Engineer: The target is a bacterial DNA-binding protein: MTEAARVQPATGELCLPLADDLLRGADAIAEFIFGSAKHRRKIYYYANDAKIRMPHFRIGSVICARKSTLLEWVSRQENMR

The starting nanobody, numbered sequentially, is: EVQLVESGGGLVQPGGSLRLSCAASGFTFSNLFMSWVRQAPGKGLEWVAVIDWISRYTDYVDSVKGRFTISRDNAKKSLYLQMNSLRAEDTAVYYCARVTLLDLFHGFEDAVRGQGTLVTVSS

Structure prediction before any mutation:
Amino acid sequence: MTEAARVQPATGELCLPLADDLLRGADAIAEFIFGSAKHRRKIYYYANDAKIRMPHFRIGSVICARKSTLLEWVSRQENMR
Amino acid sequence: EVQLVESGGGLVQPGGSLRLSCAASGFTFSNLFMSWVRQAPGKGLEWVAVIDWISRYTDYVDSVKGRFTISRDNAKKSLYLQMNSLRAEDTAVYYCARVTLLDLFHGFEDAVRGQGTLVTVSS
Repeated sequence: MTEAARVQPATGELCLPLADDLLRGADAIAEFIFGSAKHRRKIYYYANDAKIRMPHFRIGSVICARKSTLLEWVSRQENMR
Repeated sequence: EVQLVESGGGLVQPGGSLRLSCAASGFTFSNLFMSWVRQAPGKGLEWVAVIDWISRYTDYVDSVKGRFTISRDNAKKSLYLQMNSLRAEDTAVYYCARVTLLDLFHGFEDAVRGQGTLVTVSS
């Protein structure tokens, strides 16, 4: 497989404006991670119940995440095993 | 549904240039990494280039570095590949691929892609 899958373009950076980095809602997060909003239930599981919680925050009742922090979260799990 | 339509392929002489385009629909184009992959006759799928959602990060397979440039226009939901200094070994069907976070870490072989556009570099 390609080396591109292992490169982390925004790891640890704070320079991205939120508007360029924001995923608003479980559907958008599910699409980004898994490719379809049909996986929205997994987003709530990872946010609330998983041992190594998915990084997230809320704007009102809407779950949100940054693309850059999700990249770091997955990358750390690949390395911690 | 997710649709990716590639265009711009054709016959070109060695040393020539081509620009490939990809029109995307059915997903939130501006949220995802995008990639070009290719398949040469009789060979498996090879990753060529990747670009993040704001064009801040790009990377290329070594064999095309300095010759190919990936770019995107999020307003037009379009992905591009500028190919310069083409060689016979660049002959392949080129595919536009949508890249989820899972695809990044598990490989592009199952990533959603279009029908492809044929590039033939003939000496």

Analyst: Every structure and binding outcome here is a computational prediction rather than a measurement.

Engineer: What does tryptophan 53 to aspartate do in the binder's CDR2?

Analyst: It gives a large predicted loss. Trp53 lies against target Phe32 and Lys67 and hydrogen-bonds to the backbone of target Asp20. Aspartate offers neither the ring nor the donor, and the mutant cannot be placed reliably.

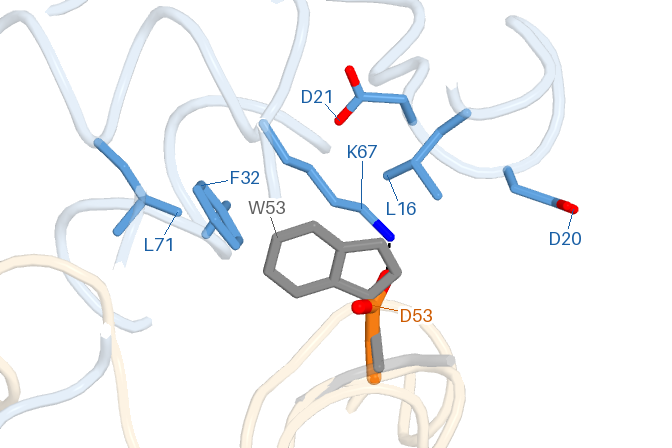
Tryptophan 53 to aspartate, with the old side chain gray, the new one orange, and target residues, including Asp20, Phe32 and Lys67, blue. Only one of the repeated predictions is pictured each time, with dashes for its possible hydrogen bonds; the description keeps to bonds found in a majority of the models.

Engineer: And tryptophan 53 to tyrosine?

Analyst: That is computed to be unfavorable, though less so. Tyrosine meets target Leu16 and Lys67 and hydrogen-bonds to Asp21, but gives up Phe32 and Asp20. A single ring seems to replace tryptophan only partly.

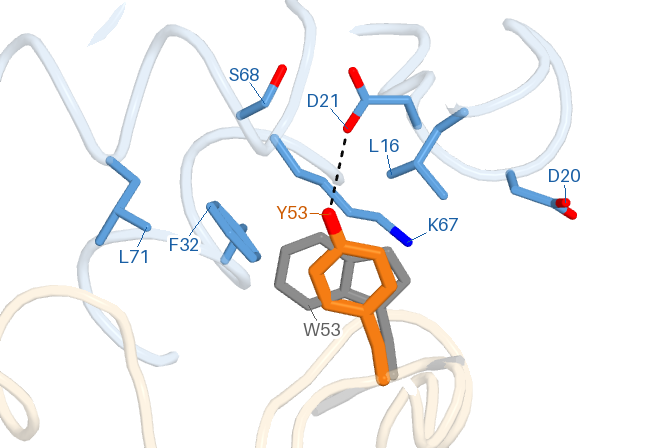
Tryptophan 53 to tyrosine, near target Leu16, Asp21 and Lys67.

Engineer: What about phenylalanine 33 to valine in CDR1?

Analyst: The predicted loss is large. The binder's ring rests on target Pro9 and Leu71, and with valine no dependable pose emerges. Valine is hydrophobic too, but probably too short to bridge them.

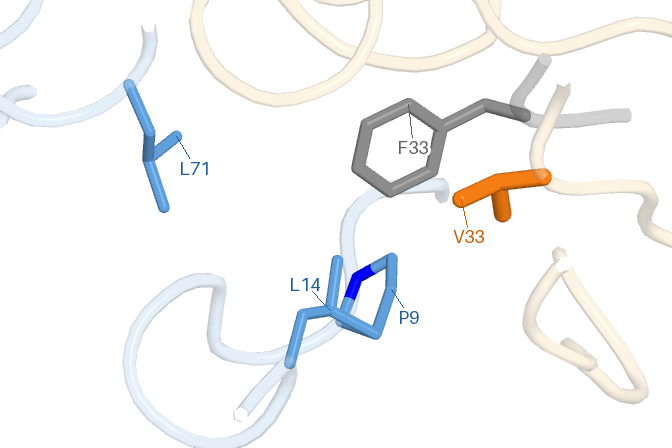
Phenylalanine 33 to valine, beside target Pro9 and Leu71.

Engineer: How does arginine 98 to glycine fare in CDR3?

Analyst: It is computed to be strongly unfavorable. Arg98 touches target Gly35 and hydrogen-bonds to its backbone. Glycine removes that reach and may loosen CDR3, and the mutant's placement is uncertain.

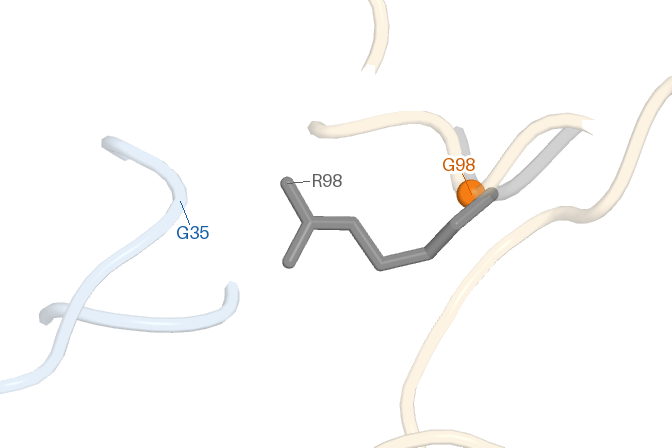
Arginine 98 to glycine, opposite target Gly35.

Engineer: And tyrosine 57 to arginine in CDR2?

Analyst: A predicted gain, so this mutant replaces the start as the reference for further substitutions. Tyrosine contacts target Val7 and Pro9, while arginine packs only against Pro9. That packing doesn't explain the gain, though a positive charge may suit nearby target Glu13.

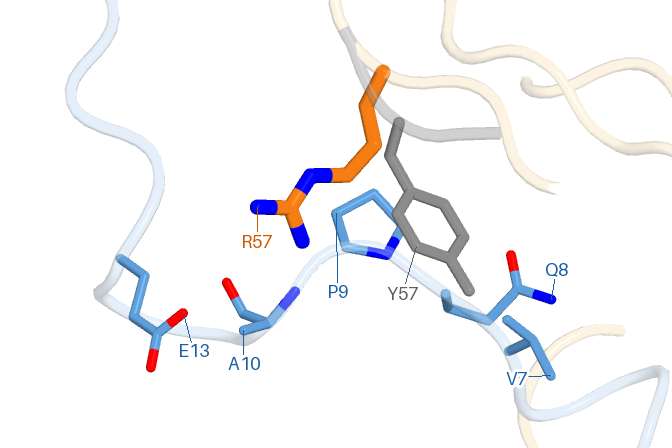
Tyrosine 57 to arginine, near target Val7, Pro9 and Glu13.

Engineer: What follows from asparagine 31 to glutamate in CDR1?

Analyst: A large predicted loss. Asparagine touches target Leu23 and hydrogen-bonds to Lys67. Glutamate forms a salt bridge with that lysine but leaves Leu23, and binder Leu32 loses target Glu31. The neutral amide's fit apparently matters more than a charge pair.

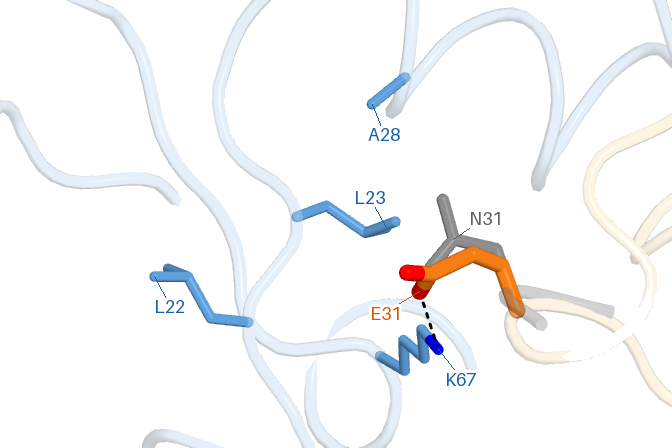
Asparagine 31 to glutamate, with target Leu23 and Lys67.

Engineer: What about arginine 98 to serine?

Analyst: It is computed to be highly unfavorable. Serine makes no lasting target contact, so the Gly35 bond goes, and binder Leu32 again loses target Glu31. Together with glycine, this suggests the position needs arginine's long reach.

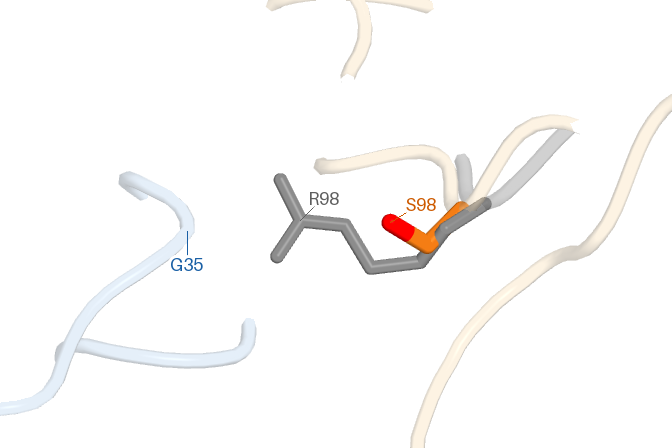
Arginine 98 to serine, opposite target Gly35.

Engineer: Suppose phenylalanine 33 to asparagine comes with leucine 104 to aspartate in CDR3?

Analyst: The pair brings a large predicted loss, with no trustworthy pose. The ring against target Pro9 and Leu71 is gone, and a charge replaces a leucine that grazes target Ala5 and Leu71. The valine mutant makes the missing ring a suspect, but neither substitution is isolated.

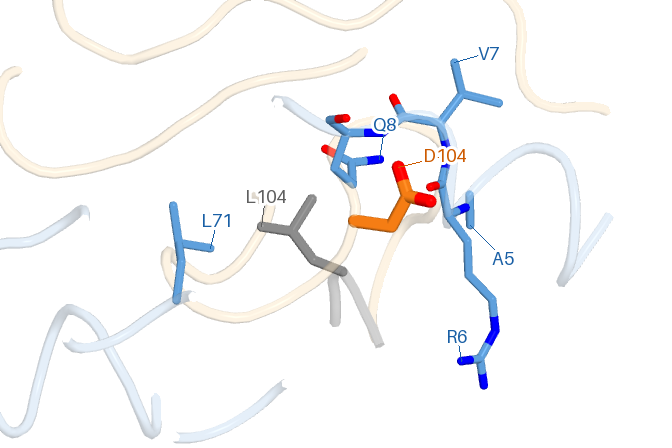
Leucine 104 to aspartate, overlaid on the reference pose near target Ala5 and Leu71.

Engineer: And threonine 100 to histidine in CDR3?

Analyst: That is a predicted loss. Threonine lightly contacts the target from Glu31 to Gly35, whereas histidine presses on Ile33, Phe34 and Gly35. Contacts appear elsewhere, but binder Thr28 loses its hydrogen bonds to target Glu31, and binder Arg57 leaves target Pro9. The extra bulk may disturb the fit.

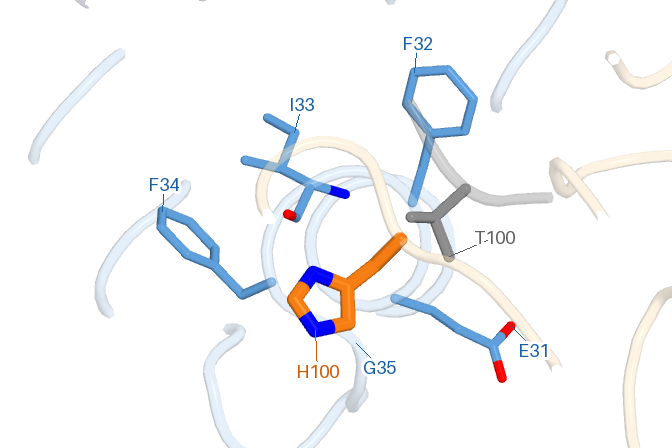
Threonine 100 to histidine, facing target Ile33, Phe34 and Gly35.

Engineer: What does leucine 32 to methionine do in CDR1?

Analyst: It is computed to be favorable and joins the reference. Leucine touches target Glu31, while methionine also reaches target Phe32, perhaps because its unbranched chain extends further. Binder Leu104 picks up target Ala4 as well.

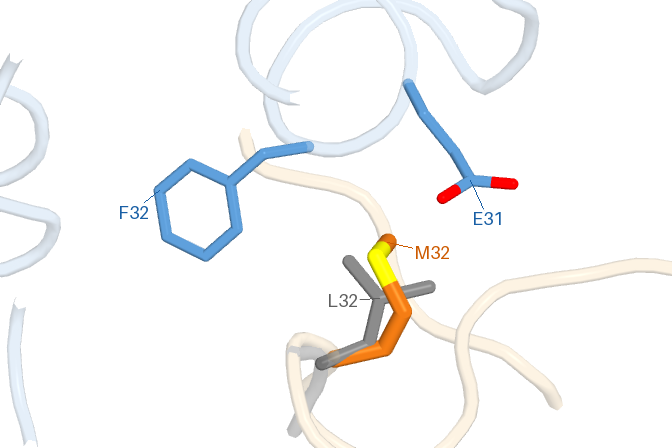
Leucine 32 to methionine, beside target Glu31 and Phe32.

Engineer: How about serine 30 to phenylalanine in CDR1, with threonine 100 to serine?

Analyst: Together they give a predicted gain, and both enter the reference. Ser30 only brushes target Lys67, whereas Phe30 hydrogen-bonds to it through the binder's backbone. Ser100 keeps the contact with target Phe34. Binder Trp47, Arg57 and Arg98 gain packing against target Ala5, Ala10 and Glu31 respectively, while binder Thr28 and Arg57 lose hydrogen bonds. Neither substitution can be credited alone.

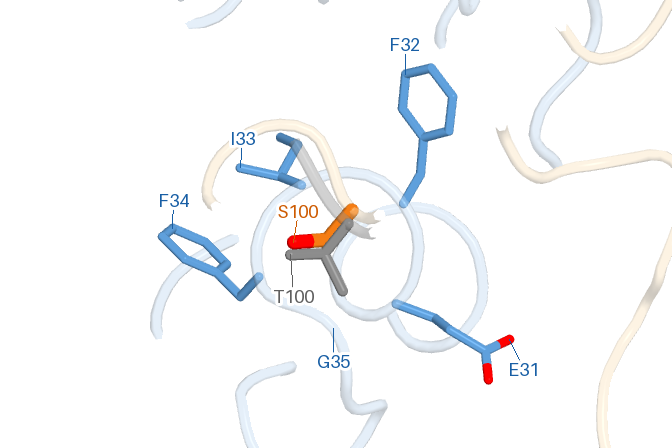
Threonine 100 to serine, along target Glu31 to Gly35.

Engineer: And aspartate 110 to arginine in CDR3?

Analyst: It is computed to be neutral, so the reference stays. Neither side chain holds a target contact, which probably explains why reversing the charge matters little.

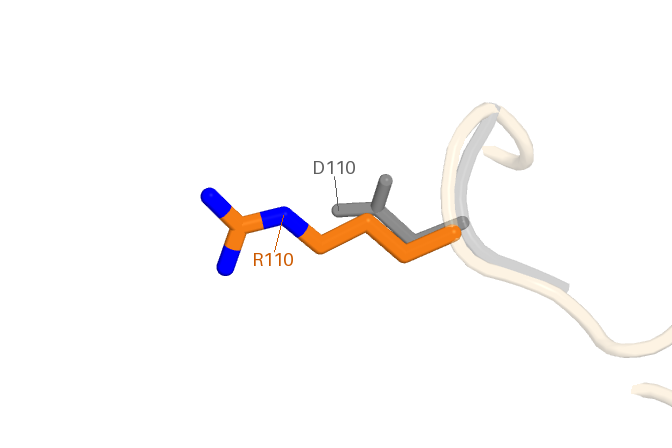
Aspartate 110 to arginine, with no target residue close enough to draw.

Engineer: What of leucine 102 to isoleucine plus histidine 106 to arginine, both in CDR3?

Analyst: The prediction is essentially unchanged, and neither is kept. Isoleucine preserves the backbone bond to target Ile33 and the packing against Phe34. Arginine turns histidine's hydrogen bond with target Glu78 into a salt bridge, while binder Trp47 loses target Ala5.

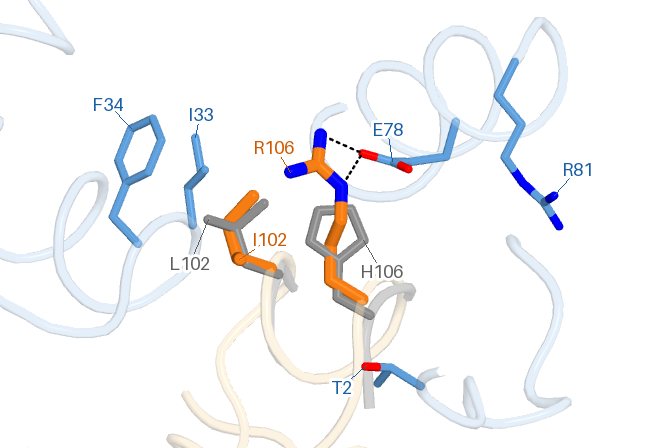
Leucine 102 to isoleucine and histidine 106 to arginine, with target Ile33, Phe34 and Glu78.

Engineer: How does serine 100 to tyrosine fare?

Analyst: It brings a large predicted loss. Tyrosine adds target Ile33 and Gly35 to serine's Phe34 contact, but binder Leu101 loses its backbone bond to target Ile33. As with histidine, a ring seems to crowd this close approach.

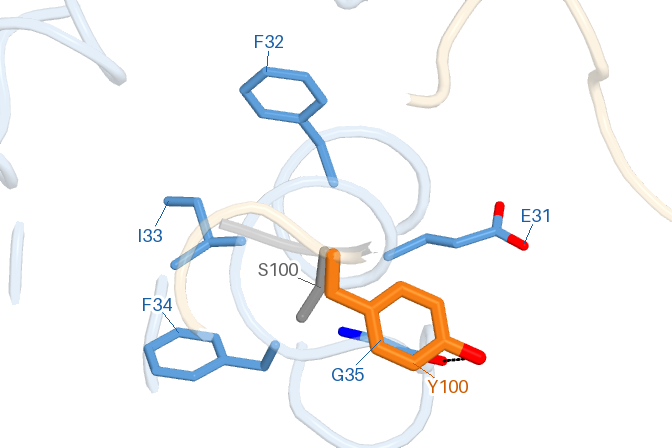
Serine 100 to tyrosine, facing target Ile33, Phe34 and Gly35.

Engineer: And next door, leucine 101 to tyrosine?

Analyst: That is computed to be strongly unfavorable. Leucine nestles among target Phe32, Ile33, Leu70, Leu71 and Val74. Tyrosine packs against only the last two and loses the backbone bond to Ile33, while binder Phe105 loses target Leu71 and Val74. This hydrophobic pocket probably cannot accommodate the larger, polar-tipped ring.

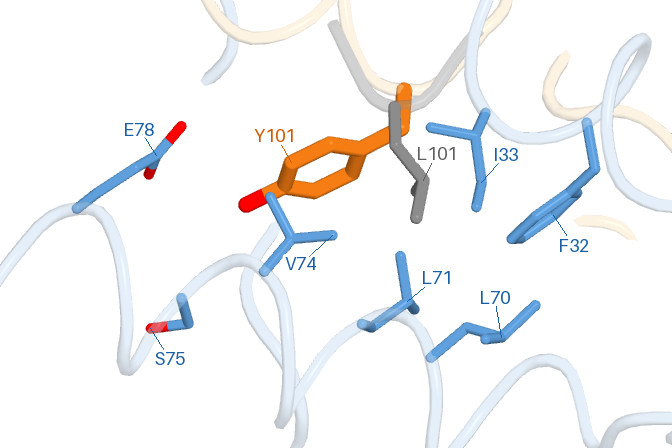
Leucine 101 to tyrosine, among target Phe32, Ile33, Leu71 and Val74.

Engineer: What does leucine 102 to isoleucine do alone?

Analyst: There is no appreciable predicted change, and the reference keeps leucine. Both isomers bond to the backbone of target Ile33 and lie against Phe34, so the position of the branch seems unimportant here.

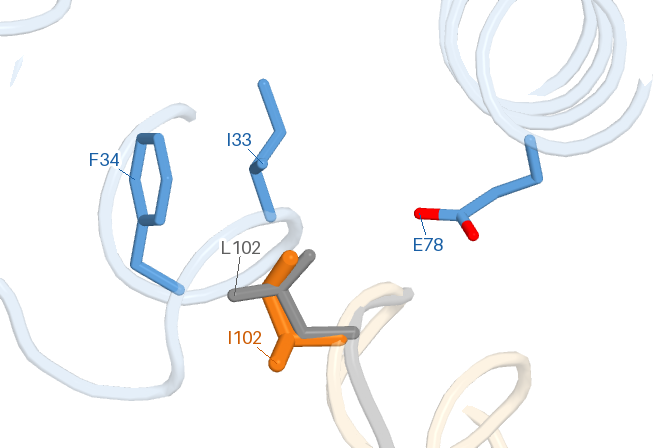
Leucine 102 to isoleucine, beside target Ile33 and Phe34.

Engineer: What about phenylalanine 30 to tryptophan with arginine 57 to aspartate?

Analyst: The result is a large predicted loss. Trp30 keeps the backbone bond to target Lys67, but Asp57 drops arginine's contact with target Ala10 and finds no stable replacement. The pose shifts, and binder Trp47, Ile54 and Arg98 lose packing. Repulsion from target Glu13 is plausible, though the bulkier tryptophan could contribute.

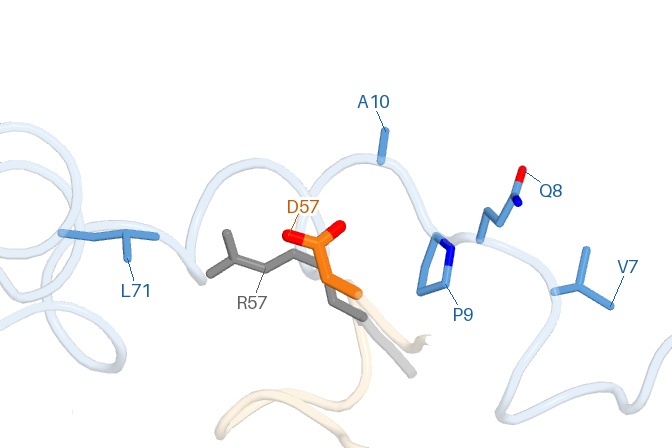
Arginine 57 to aspartate, near target Val7, Pro9 and Ala10.

Engineer: And leucine 101 to methionine?

Analyst: It is computed to be highly unfavorable. Methionine keeps the same pocket partners and backbone bonds, so its own contacts don't explain this. Binder Arg98 does lose its salt bridge with target Glu31, and binder Trp47 leaves target Ala5. Leucine's branched shape may seat the loop better.

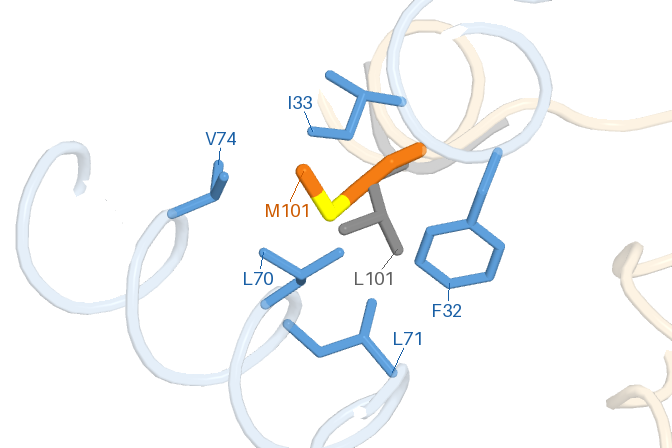
Leucine 101 to methionine, among target Phe32, Ile33, Leu70, Leu71 and Val74.

Engineer: Which design comes out best overall?

Analyst: The one combining tyrosine 57 to arginine, leucine 32 to methionine, serine 30 to phenylalanine and threonine 100 to serine. It shows a large predicted gain over the start, with a confidently modelled interface: EVQLVESGGGLVQPGGSLRLSCAASGFTFFNMFMSWVRQAPGKGLEWVAVIDWISRRTDYVDSVKGRFTISRDNAKKSLYLQMNSLRAEDTAVYYCARVSLLDLFHGFEDAVRGQGTLVTVSS

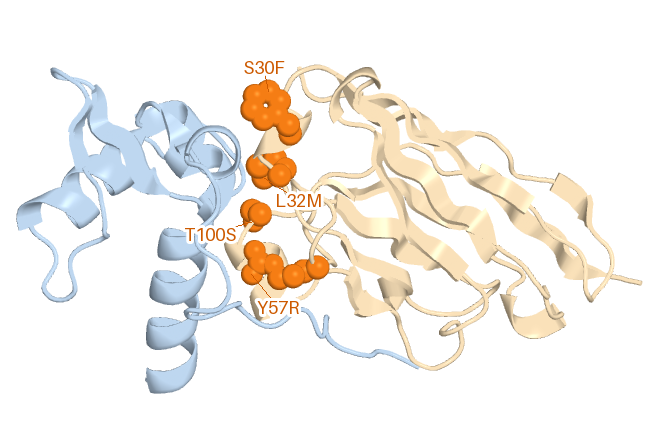
The final complex, with the target pale blue, the binder pale orange and side chains differing from the start as orange spheres.

Engineer: What does this target want from a binder?

Analyst: The predictions favor a closely fitted hydrophobic core. Binder Leu101 fills the pocket between target Phe32, Ile33 and the helix bearing Leu71 and Val74, while the backbone of binder residues 101 and 102 pairs with the target's. Around that, they favor tryptophan at binder position 53, phenylalanine at 33, asparagine at 31, and arginine at 98 reaching target Glu31 and Gly35.

They also prefer methionine at binder position 32, arginine at 57 and a small side chain at 100, with Ser100 supported only alongside Phe30. Position 102 accepts either leucine or isoleucine, and 110 either charge. They argue against shrinking 33, 53 or 98, placing a ring at 100, or replacing Leu101 with tyrosine or even methionine. An added salt bridge is no guarantee of a predicted gain, as glutamate at binder position 31 shows.